Side-chain preferences of a minibinder against a Streptomyces peptidase inhibitor

The starting design is a 72-residue minibinder that lays two helices across a surface made mostly of loops on its target, a peptidase inhibitor from Streptomyces.

Target sequence: MTARISTRLALISGATLLGGGLAFAPSAGAASPEAPARTSAGVSAPAGAEQAAAPPGCPREYYCVYLHARYGGEDYFFKDDNRSWSRWAIFNNDSSSWNNGVSGLGVALYGEENYGRKLGCLPRGQGWTQHRPNDDGESNKWMRC

Starting binder sequence: NDDPIPGTEAYILYRRYKSRNQTFQRAMAEVLRLKASPDASREEYERAKREAGEKYREARAAKRAYREELAQ

Backbone model:
């Protein structure tokens, strides 16, 4: 069974919404489909997305990762750094993502656990409509791009 | 899209990698289900963890083989 992961809003010790039957994150009203995002990029390419509205349901302060391209499929919301995605079905199954952070930091995506083999750094307010390479993500870390 | 081209060794390794990753995901989901279950025995949970560990190692090996093929 692939658990849908909603990021957990924990004030301490990395608030991520972890799967396993926990309540959904309060993301239902976070985004509105007011404008289509115009994005193109892979994780190994410079962020090429124009500033656009976040995908519906991607909460502020989160890095939102999607099972399918163009922000489709099951979503996984990450508020903190994660040394390993292995407990979530997004592990090596990522196809698109959006940085809805508010701190000015980018989010680095890695192809190995423990921040190994950096795939790219996604600036705030931008997204990759198609990861390149696809299905290679294993960890993430907030950092200045 | 950067997916490997069907008919190549890279494609064979990519499909194997995806398959092993899916198997690991199912095994891990079972571990999490049992962890949350009040009716699960300790033996069921420990067996599921061992299986997930085996599938994890197989998925890691498959990903490594695929990446090594891409690096050629």
């Amino acid at each position: 069974m692939t658990a849908r992961i909603s990021t957990r809003l924990a004030l301490i010790s990395g608030a991520t919404l972890l799967g396993g039957g926990l309540a959904f994150a309060p993301s239902a009203g976070a985004a509105s489909p007011e404008a289509p995002a115009r994005t193109s990029a892979g994780v190994s390419a410079p962020a090429g997305a124009e500033q656009a509205a976040a995908p519906p349901g991607c909460p502020r302060e989160y890095y939102c990762v999607y099972l399918h391209a163009r922000y489709g499929g099951e979503d996984y919301f990450f508020k903190d750094d994660n040394r390993s995605w292995s407990r979530w079905a997004i592990f090596n199954n990522d196809s698109s993502s959006w940085n809805n952070g508010v701190s000015g930091l980018g989010v680095a995506l890695y192809g190995e656990e423990n921040y190994g083999r950096k795939l790219g750094c996604l600036p705030r307010g931008q997204g990759w409509t198609q990861h390149r390479p696809n299905d290679d993500g294993e960890s993430n870390k907030w950092m200045r791009c | 899209n950067d997916d490997p081209i069907p008919g190549t060794e890279a494609y064979i390794l990519y499909r194997r990698y995806k398959s092993r990753n899916q198997t690991f995901q199912r095994a891990m989901a079972e571990v999490l289900r049992l962890k949350a279950s009040p009716d699960a025995s300790r033996e069921e949970y420990e067996r599921a963890k061992r299986e997930a560990g085996e599938k994890y190692r197989e998925a890691r090996a498959a990903k490594r083989a695929y990446r090594e093929e891409l690096a050629q």

On the binder's first helix, Y14, Y17 and K18 meet a polar patch formed by target N92, N93 and D135, while N21, F24, Q25 and M28 follow the target loop from S86 to F91. The second helix directs Y56, R60 and K63 toward the target's acidic E112, E113, D136 and E138. All structures and binding outcomes here are computed predictions, and none has been tested by experiment. Each candidate is built on the current lead, initially the starting design, and compared with it.

1. The first candidate changes K to L at position 18, where the lysine forms a salt bridge with target D135 and a hydrogen bond with N93. Predicted affinity is lower, so K18 stays. Leucine only grazes D135, and binder Y17 loses its hydrogen bond to target N92. This polar patch probably needs a partner that offers charge or hydrogen bonds.

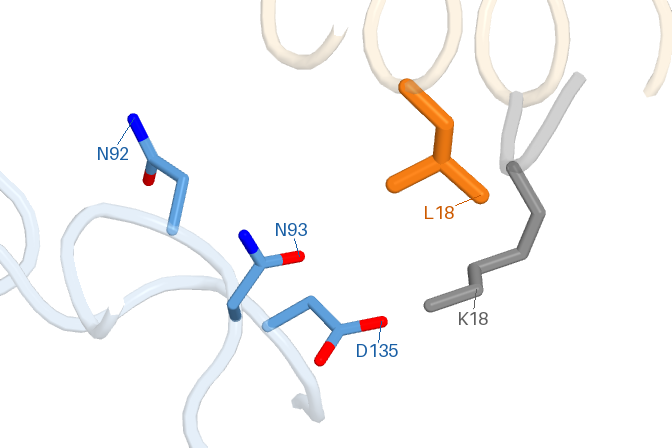
K to L at position 18, with the old side chain in gray, the new one in orange and target N92, N93 and D135 in blue. These views use one predicted model apiece and draw its polar contacts as dashes; the discussion ignores those that don't recur across predictions.

2. F to Y at position 24 adds a hydroxyl to a ring that rests against target S86 and F91. Predicted affinity is about the same, and the substitution is not kept. Tyrosine preserves both contacts and hydrogen-bonds to the S86 backbone, a gain that may only repay the cost of taking the hydroxyl out of water.

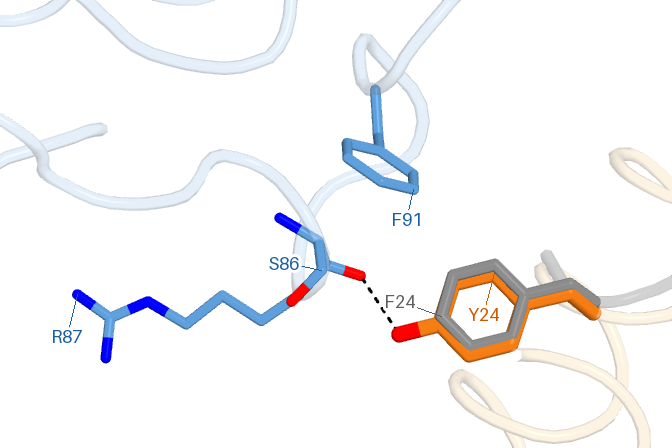
F to Y at position 24, beside target S86, R87 and F91.

3. K to R at position 63 replaces a lysine that forms salt bridges with target D136 and E138 and hydrogen-bonds to N92 and the backbones of G111 and D136. The substitution is predicted to impair binding severely and is dropped. No reliable bound arrangement emerges. Since the charge is conserved, the broader tip of arginine may fit this site poorly.

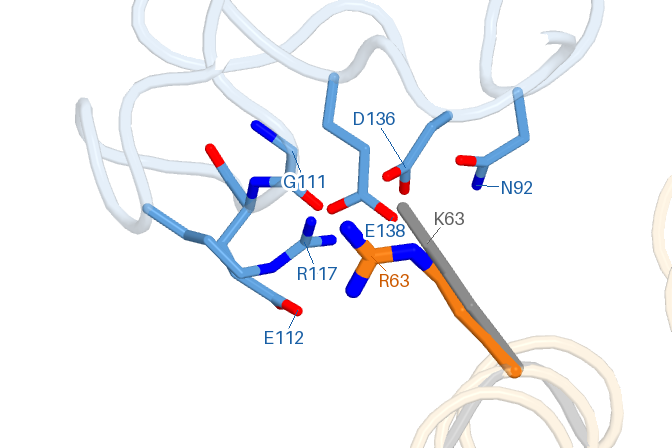
K to R at position 63, overlaid on the current lead's pose among target N92, G111, D136 and E138.

4. This candidate combines N to F at position 21 with F to W at position 24. The asparagine hydrogen-bonds to the backbone of target F91, and the phenylalanine lies against S86 and F91. Predicted affinity is far lower, and neither substitution is kept. The complex cannot be modelled with confidence. Crowding or a lost backbone bond could be responsible, but the two effects cannot be separated.

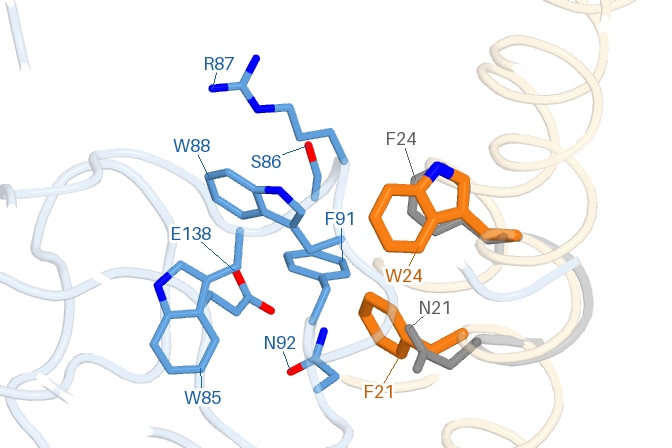
N to F at position 21 and F to W at position 24, overlaid on the current lead's pose near target S86, F91 and N92.

5. K to Q at position 63 puts a neutral amide where lysine pairs with target D136 and E138. Predicted affinity is again much lower, so K63 remains. The binder's placement is too uncertain to give contacts. Together with the arginine result, this suggests that the site needs both the charge and the shape of lysine.

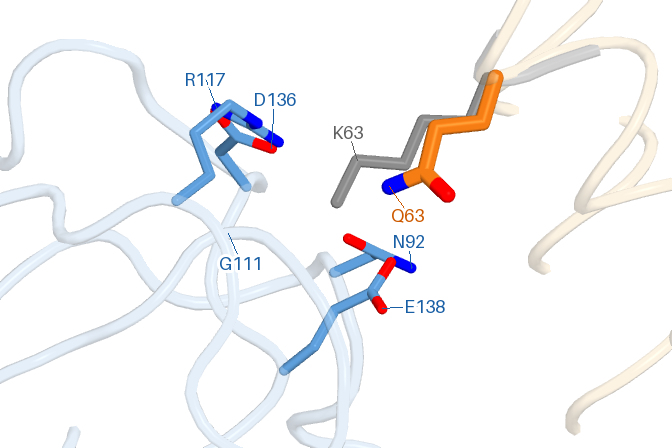
K to Q at position 63, superposed on the current lead's pose with target N92, D136 and E138.

6. R to Y at position 60 is paired with R to Q at position 67. Binder R60 forms salt bridges with target E112 and E138, whereas R67 lies against the like-charged target R117. The pair is predicted to impair binding greatly and is set aside. No dependable pose is available. Removing positive charge opposite an acidic surface is a plausible cause, though neither substitution is tested alone.

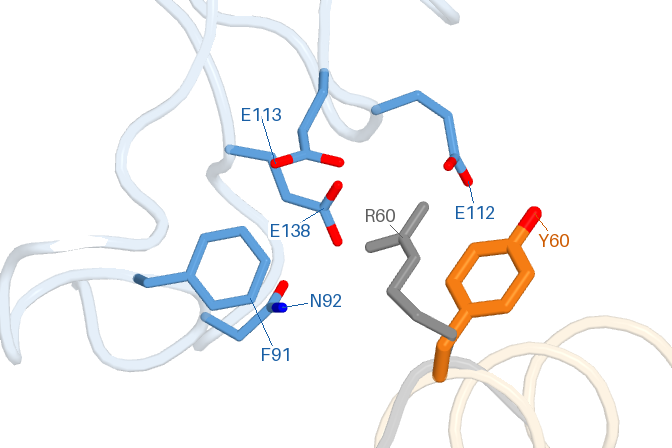
R to Y at position 60, overlaid on the current lead's pose near target E112, E113 and E138.

7. Q to L at position 25 replaces a glutamine that touches target A89 and hydrogen-bonds to N93 and the backbones of A89 and F91. Predicted affinity is far higher, and this candidate becomes the current lead. The binder shifts, with leucine settling against A89 and F91. Binder N21 gains a hydrogen bond to target N92, while binder D2 stops packing against target R132. Nonpolar contact appears to suit this spot better than glutamine's hydrogen bonds, although the shift may also contribute.

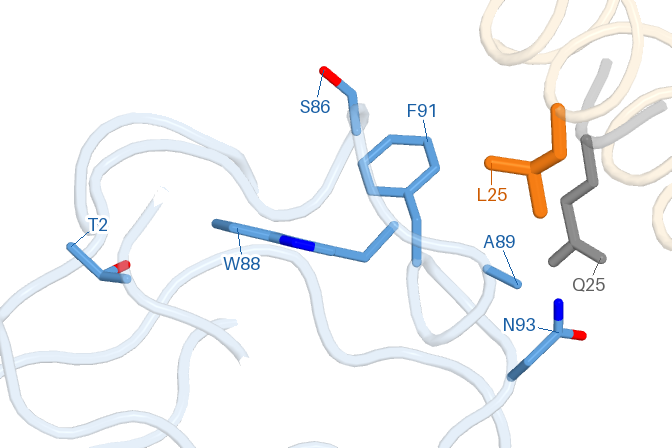
Q to L at position 25, beside target A89, F91 and N93.

8. Y to K at position 14 exchanges a tyrosine that hydrogen-bonds to target D135 for a flexible, positive side chain. The substitution is predicted to improve binding and joins L25 in the current lead. The pose moves again, yet lysine makes only glancing contact with target N134 and D135. Attraction to the aspartate may help, but the direct contacts do not explain the gain.

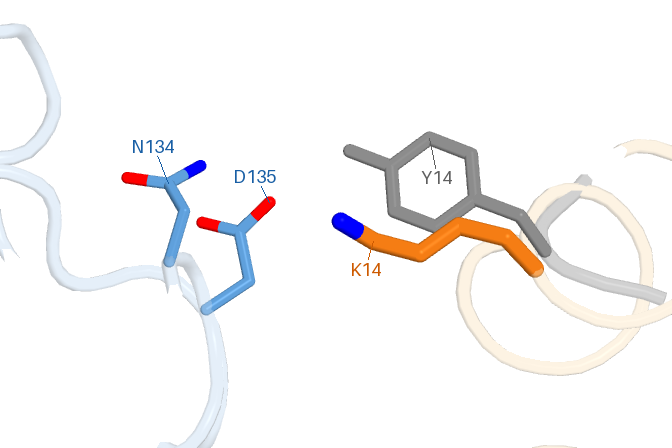
Y to K at position 14, near target N134 and D135.

9. Q to R at position 22 alters a first-helix residue that has no persistent contact with the target. Predicted affinity is essentially unchanged, and Q22 stays. Arginine also finds no lasting partner, which suggests that extra positive charge does little without one.

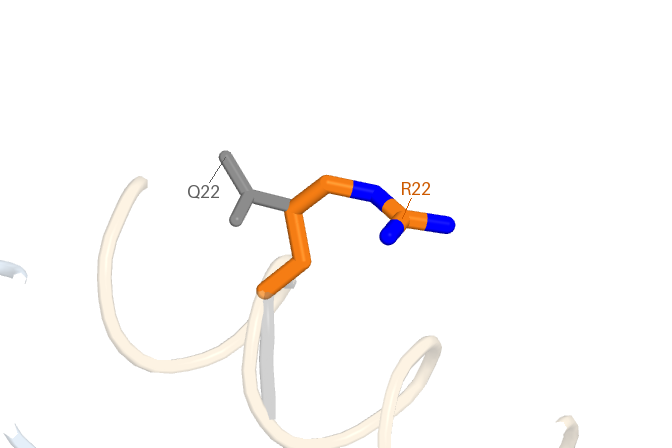
Q to R at position 22, with the earlier binder overlaid on the new pose and no target residue near enough to draw.

10. F to H at position 24 changes the ring lying against target S86 and F91. This is predicted to impair binding, so phenylalanine is retained. Histidine touches the same two residues, and binder K63 adds contact with target E138. The contacts alone give no explanation, but a smaller, more polar ring may be a poorer partner for F91.

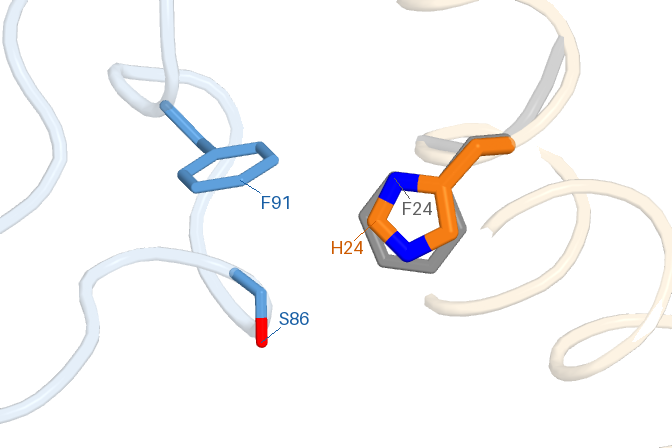
F to H at position 24 beside target S86 and F91, with the earlier binder overlaid on the new pose.

11. Y to Q at position 17 comes with N to S at position 21. Both original residues hydrogen-bond to target N92, with Y17 also reaching the backbone of D135 and N21 that of F91. Predicted affinity is far lower, and the current lead stands. Both replacements scarcely reach those partners, and binder K18 loses its hydrogen bonds to target N92 and N93. New contacts from binder K14 and K63 apparently cannot offset the looser fit around N92, for which either substitution could be responsible.

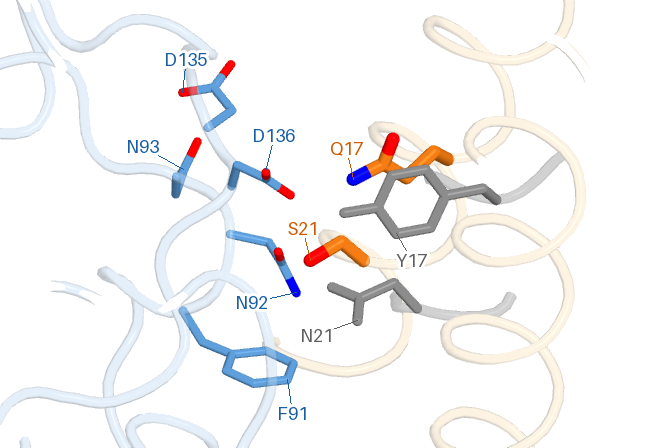
Y to Q at position 17 and N to S at position 21, with target F91, N92, N93 and D135.

12. M to Y at position 28 replaces a methionine that now only brushes target S86 and R87. The candidate is about level with the current lead in predicted affinity and is not adopted. Tyrosine sits more fully against both residues, and binder K14 and K63 gain contacts, so added contact does not by itself raise predicted affinity.

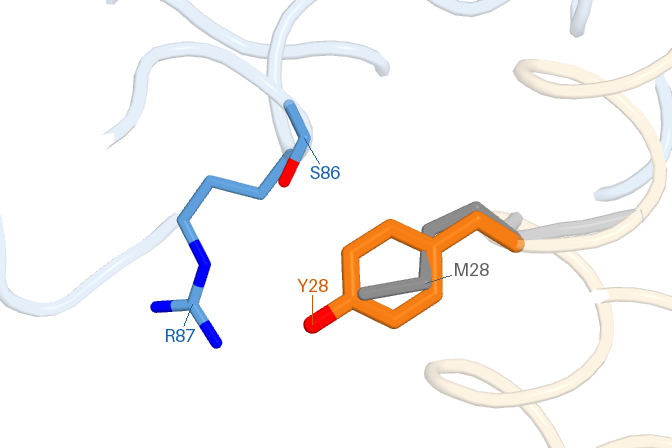
M to Y at position 28 near target S86 and R87, with the earlier binder superposed on the new pose.

13. F to I at position 24 swaps the ring contacting target S86 and F91 for a branched aliphatic group. It is predicted to impair binding sharply and is discarded. Isoleucine loses S86 and hardly reaches F91, and the binder shifts, with added contacts at K14 and K63. As tyrosine is tolerated and histidine is not, the position seems to need a broad, largely nonpolar ring.

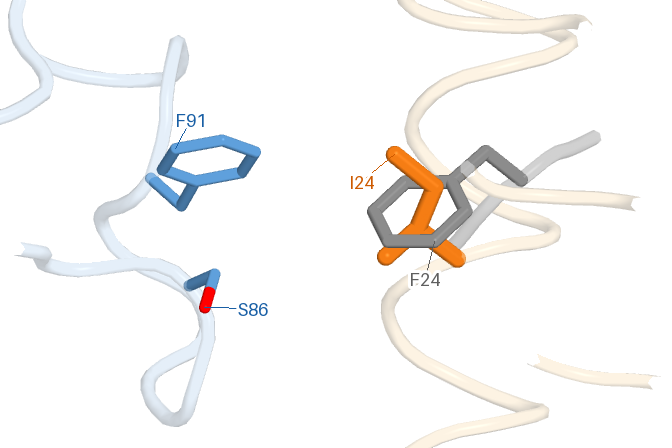
F to I at position 24, beside target S86 and F91.

14. Y to F at position 17 is combined with Y to K at position 56. Binder Y17 hydrogen-bonds to target N92 and the D135 backbone, and Y56 to target E113. Predicted affinity is higher, and both substitutions enter the current lead. F17 still rests against N92 without the hydrogen bonds, while K56 forms a salt bridge with E113. Binder R60 trades target E138 for E113, and binder D2 and K14 gain hydrogen bonds to target N134. Better charge pairing is a plausible reason, but neither substitution can be credited alone.

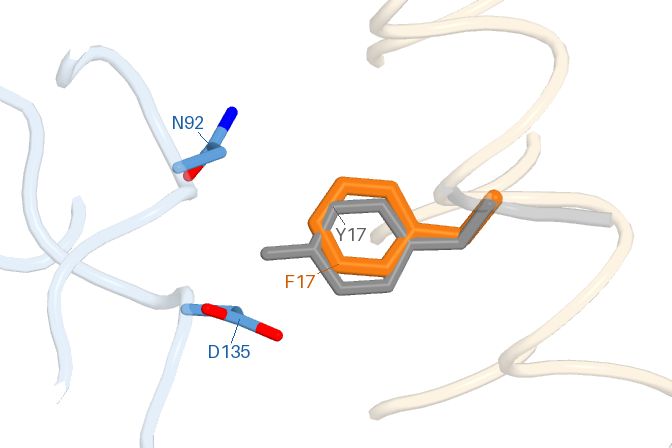
Y to F at position 17 near target N92 and D135, with the earlier binder overlaid on the new pose.

15. D to S at position 2 changes a loop residue that touches target R132 and hydrogen-bonds to the N134 backbone. Predicted affinity holds roughly steady, and D2 is kept. Serine also touches R132 and bonds to N134, so a negative charge seems unnecessary here.

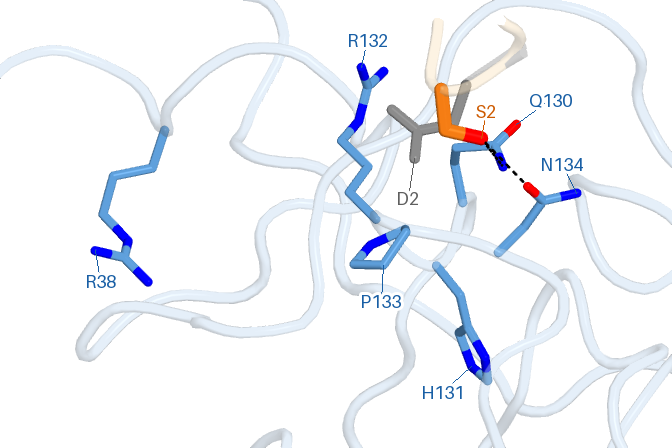
D to S at position 2, beside target R132, P133 and N134.

16. L to I at position 25 moves the branch point of the side chain lying against target A89 and F91. There is no clear change in predicted affinity, and leucine stays. Isoleucine keeps only the A89 contact, suggesting that nonpolar cover of that residue may be enough.

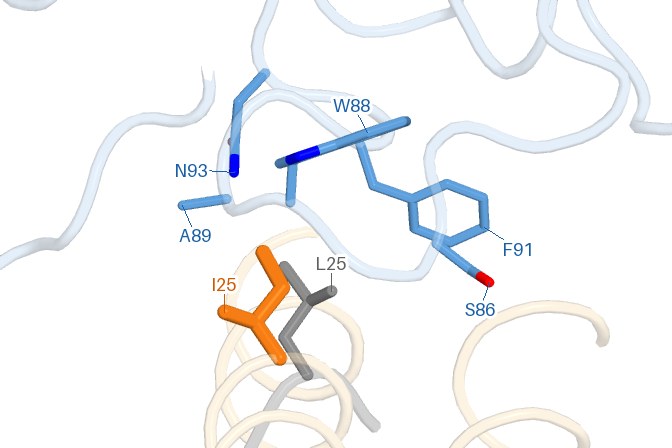
L to I at position 25, with target A89, F91 and N93.

17. L to T at position 32 accompanies K to R at position 63. Binder L32 leans on target R87, while K63 engages target N92, G111, D136 and E138. Predicted affinity is far lower, and both are rejected. Threonine has no lasting target contact. Arginine keeps the salt bridges and adds one to target E112, but loses the D136 backbone bond and the packing against N92 and D136. Binder R60 and R67 gain salt bridges, whereas D2 and N21 each lose a contact. Candidate 3 makes arginine the likelier cause, with fit apparently outweighing extra charge pairs, though threonine may contribute.

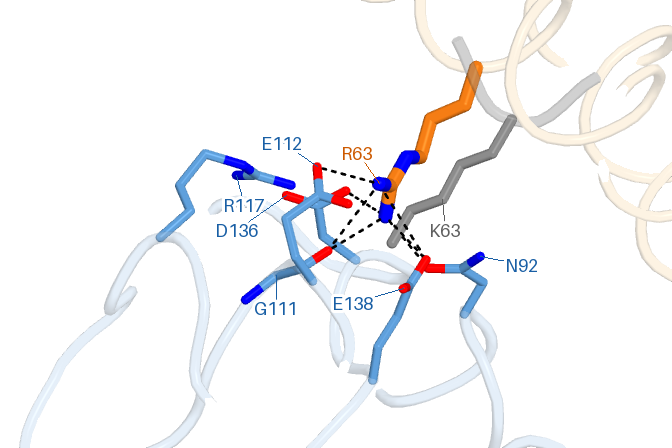
K to R at position 63, among target N92, G111, E112, D136 and E138.

The best design overall is candidate 14, whose modelled interface is confident and whose predicted affinity is far above that of the start. It carries Y to K at position 14, Y to F at position 17, Q to L at position 25 and Y to K at position 56.

Final binder sequence: NDDPIPGTEAYILKRRFKSRNQTFLRAMAEVLRLKASPDASREEYERAKREAGEKKREARAAKRAYREELAQ

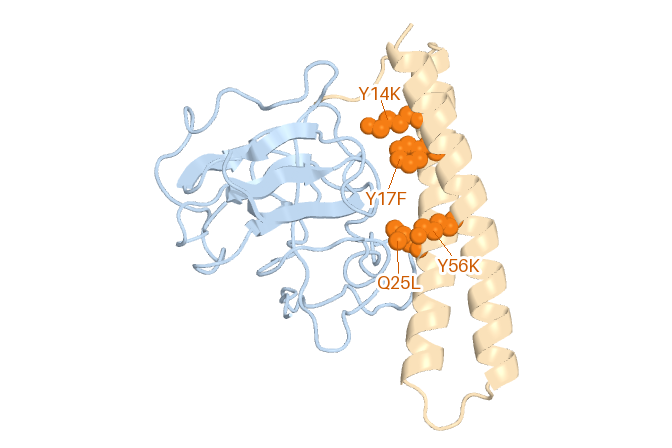
The final complex, with the target in pale blue, the binder in pale orange and side chains that differ from the start as orange spheres.

The predictions favor a binder that matches three neighboring patches on this target. Against target S86, A89 and F91, they favor F or Y at binder position 24 and L or I at position 25. Around target N92, N93 and D135, they favor lysines at positions 14 and 18, both paired with D135 in the final model, alongside an aromatic residue at 17 and asparagine at 21. Opposite the acidic patch, they favor lysine specifically at 63, supported by positive residues at 56 and 60. The preferences at 17, 21, 56 and 60 are less certain because they rest on paired substitutions.

Positions 2, 22 and 28 tolerate the replacements tried. The predictions argue against leucine at 18, histidine or isoleucine at 24, enlarging 21 and 24 together, shortening 17 and 21 together, removing the charges at both 60 and 67, and replacing K63, even with arginine.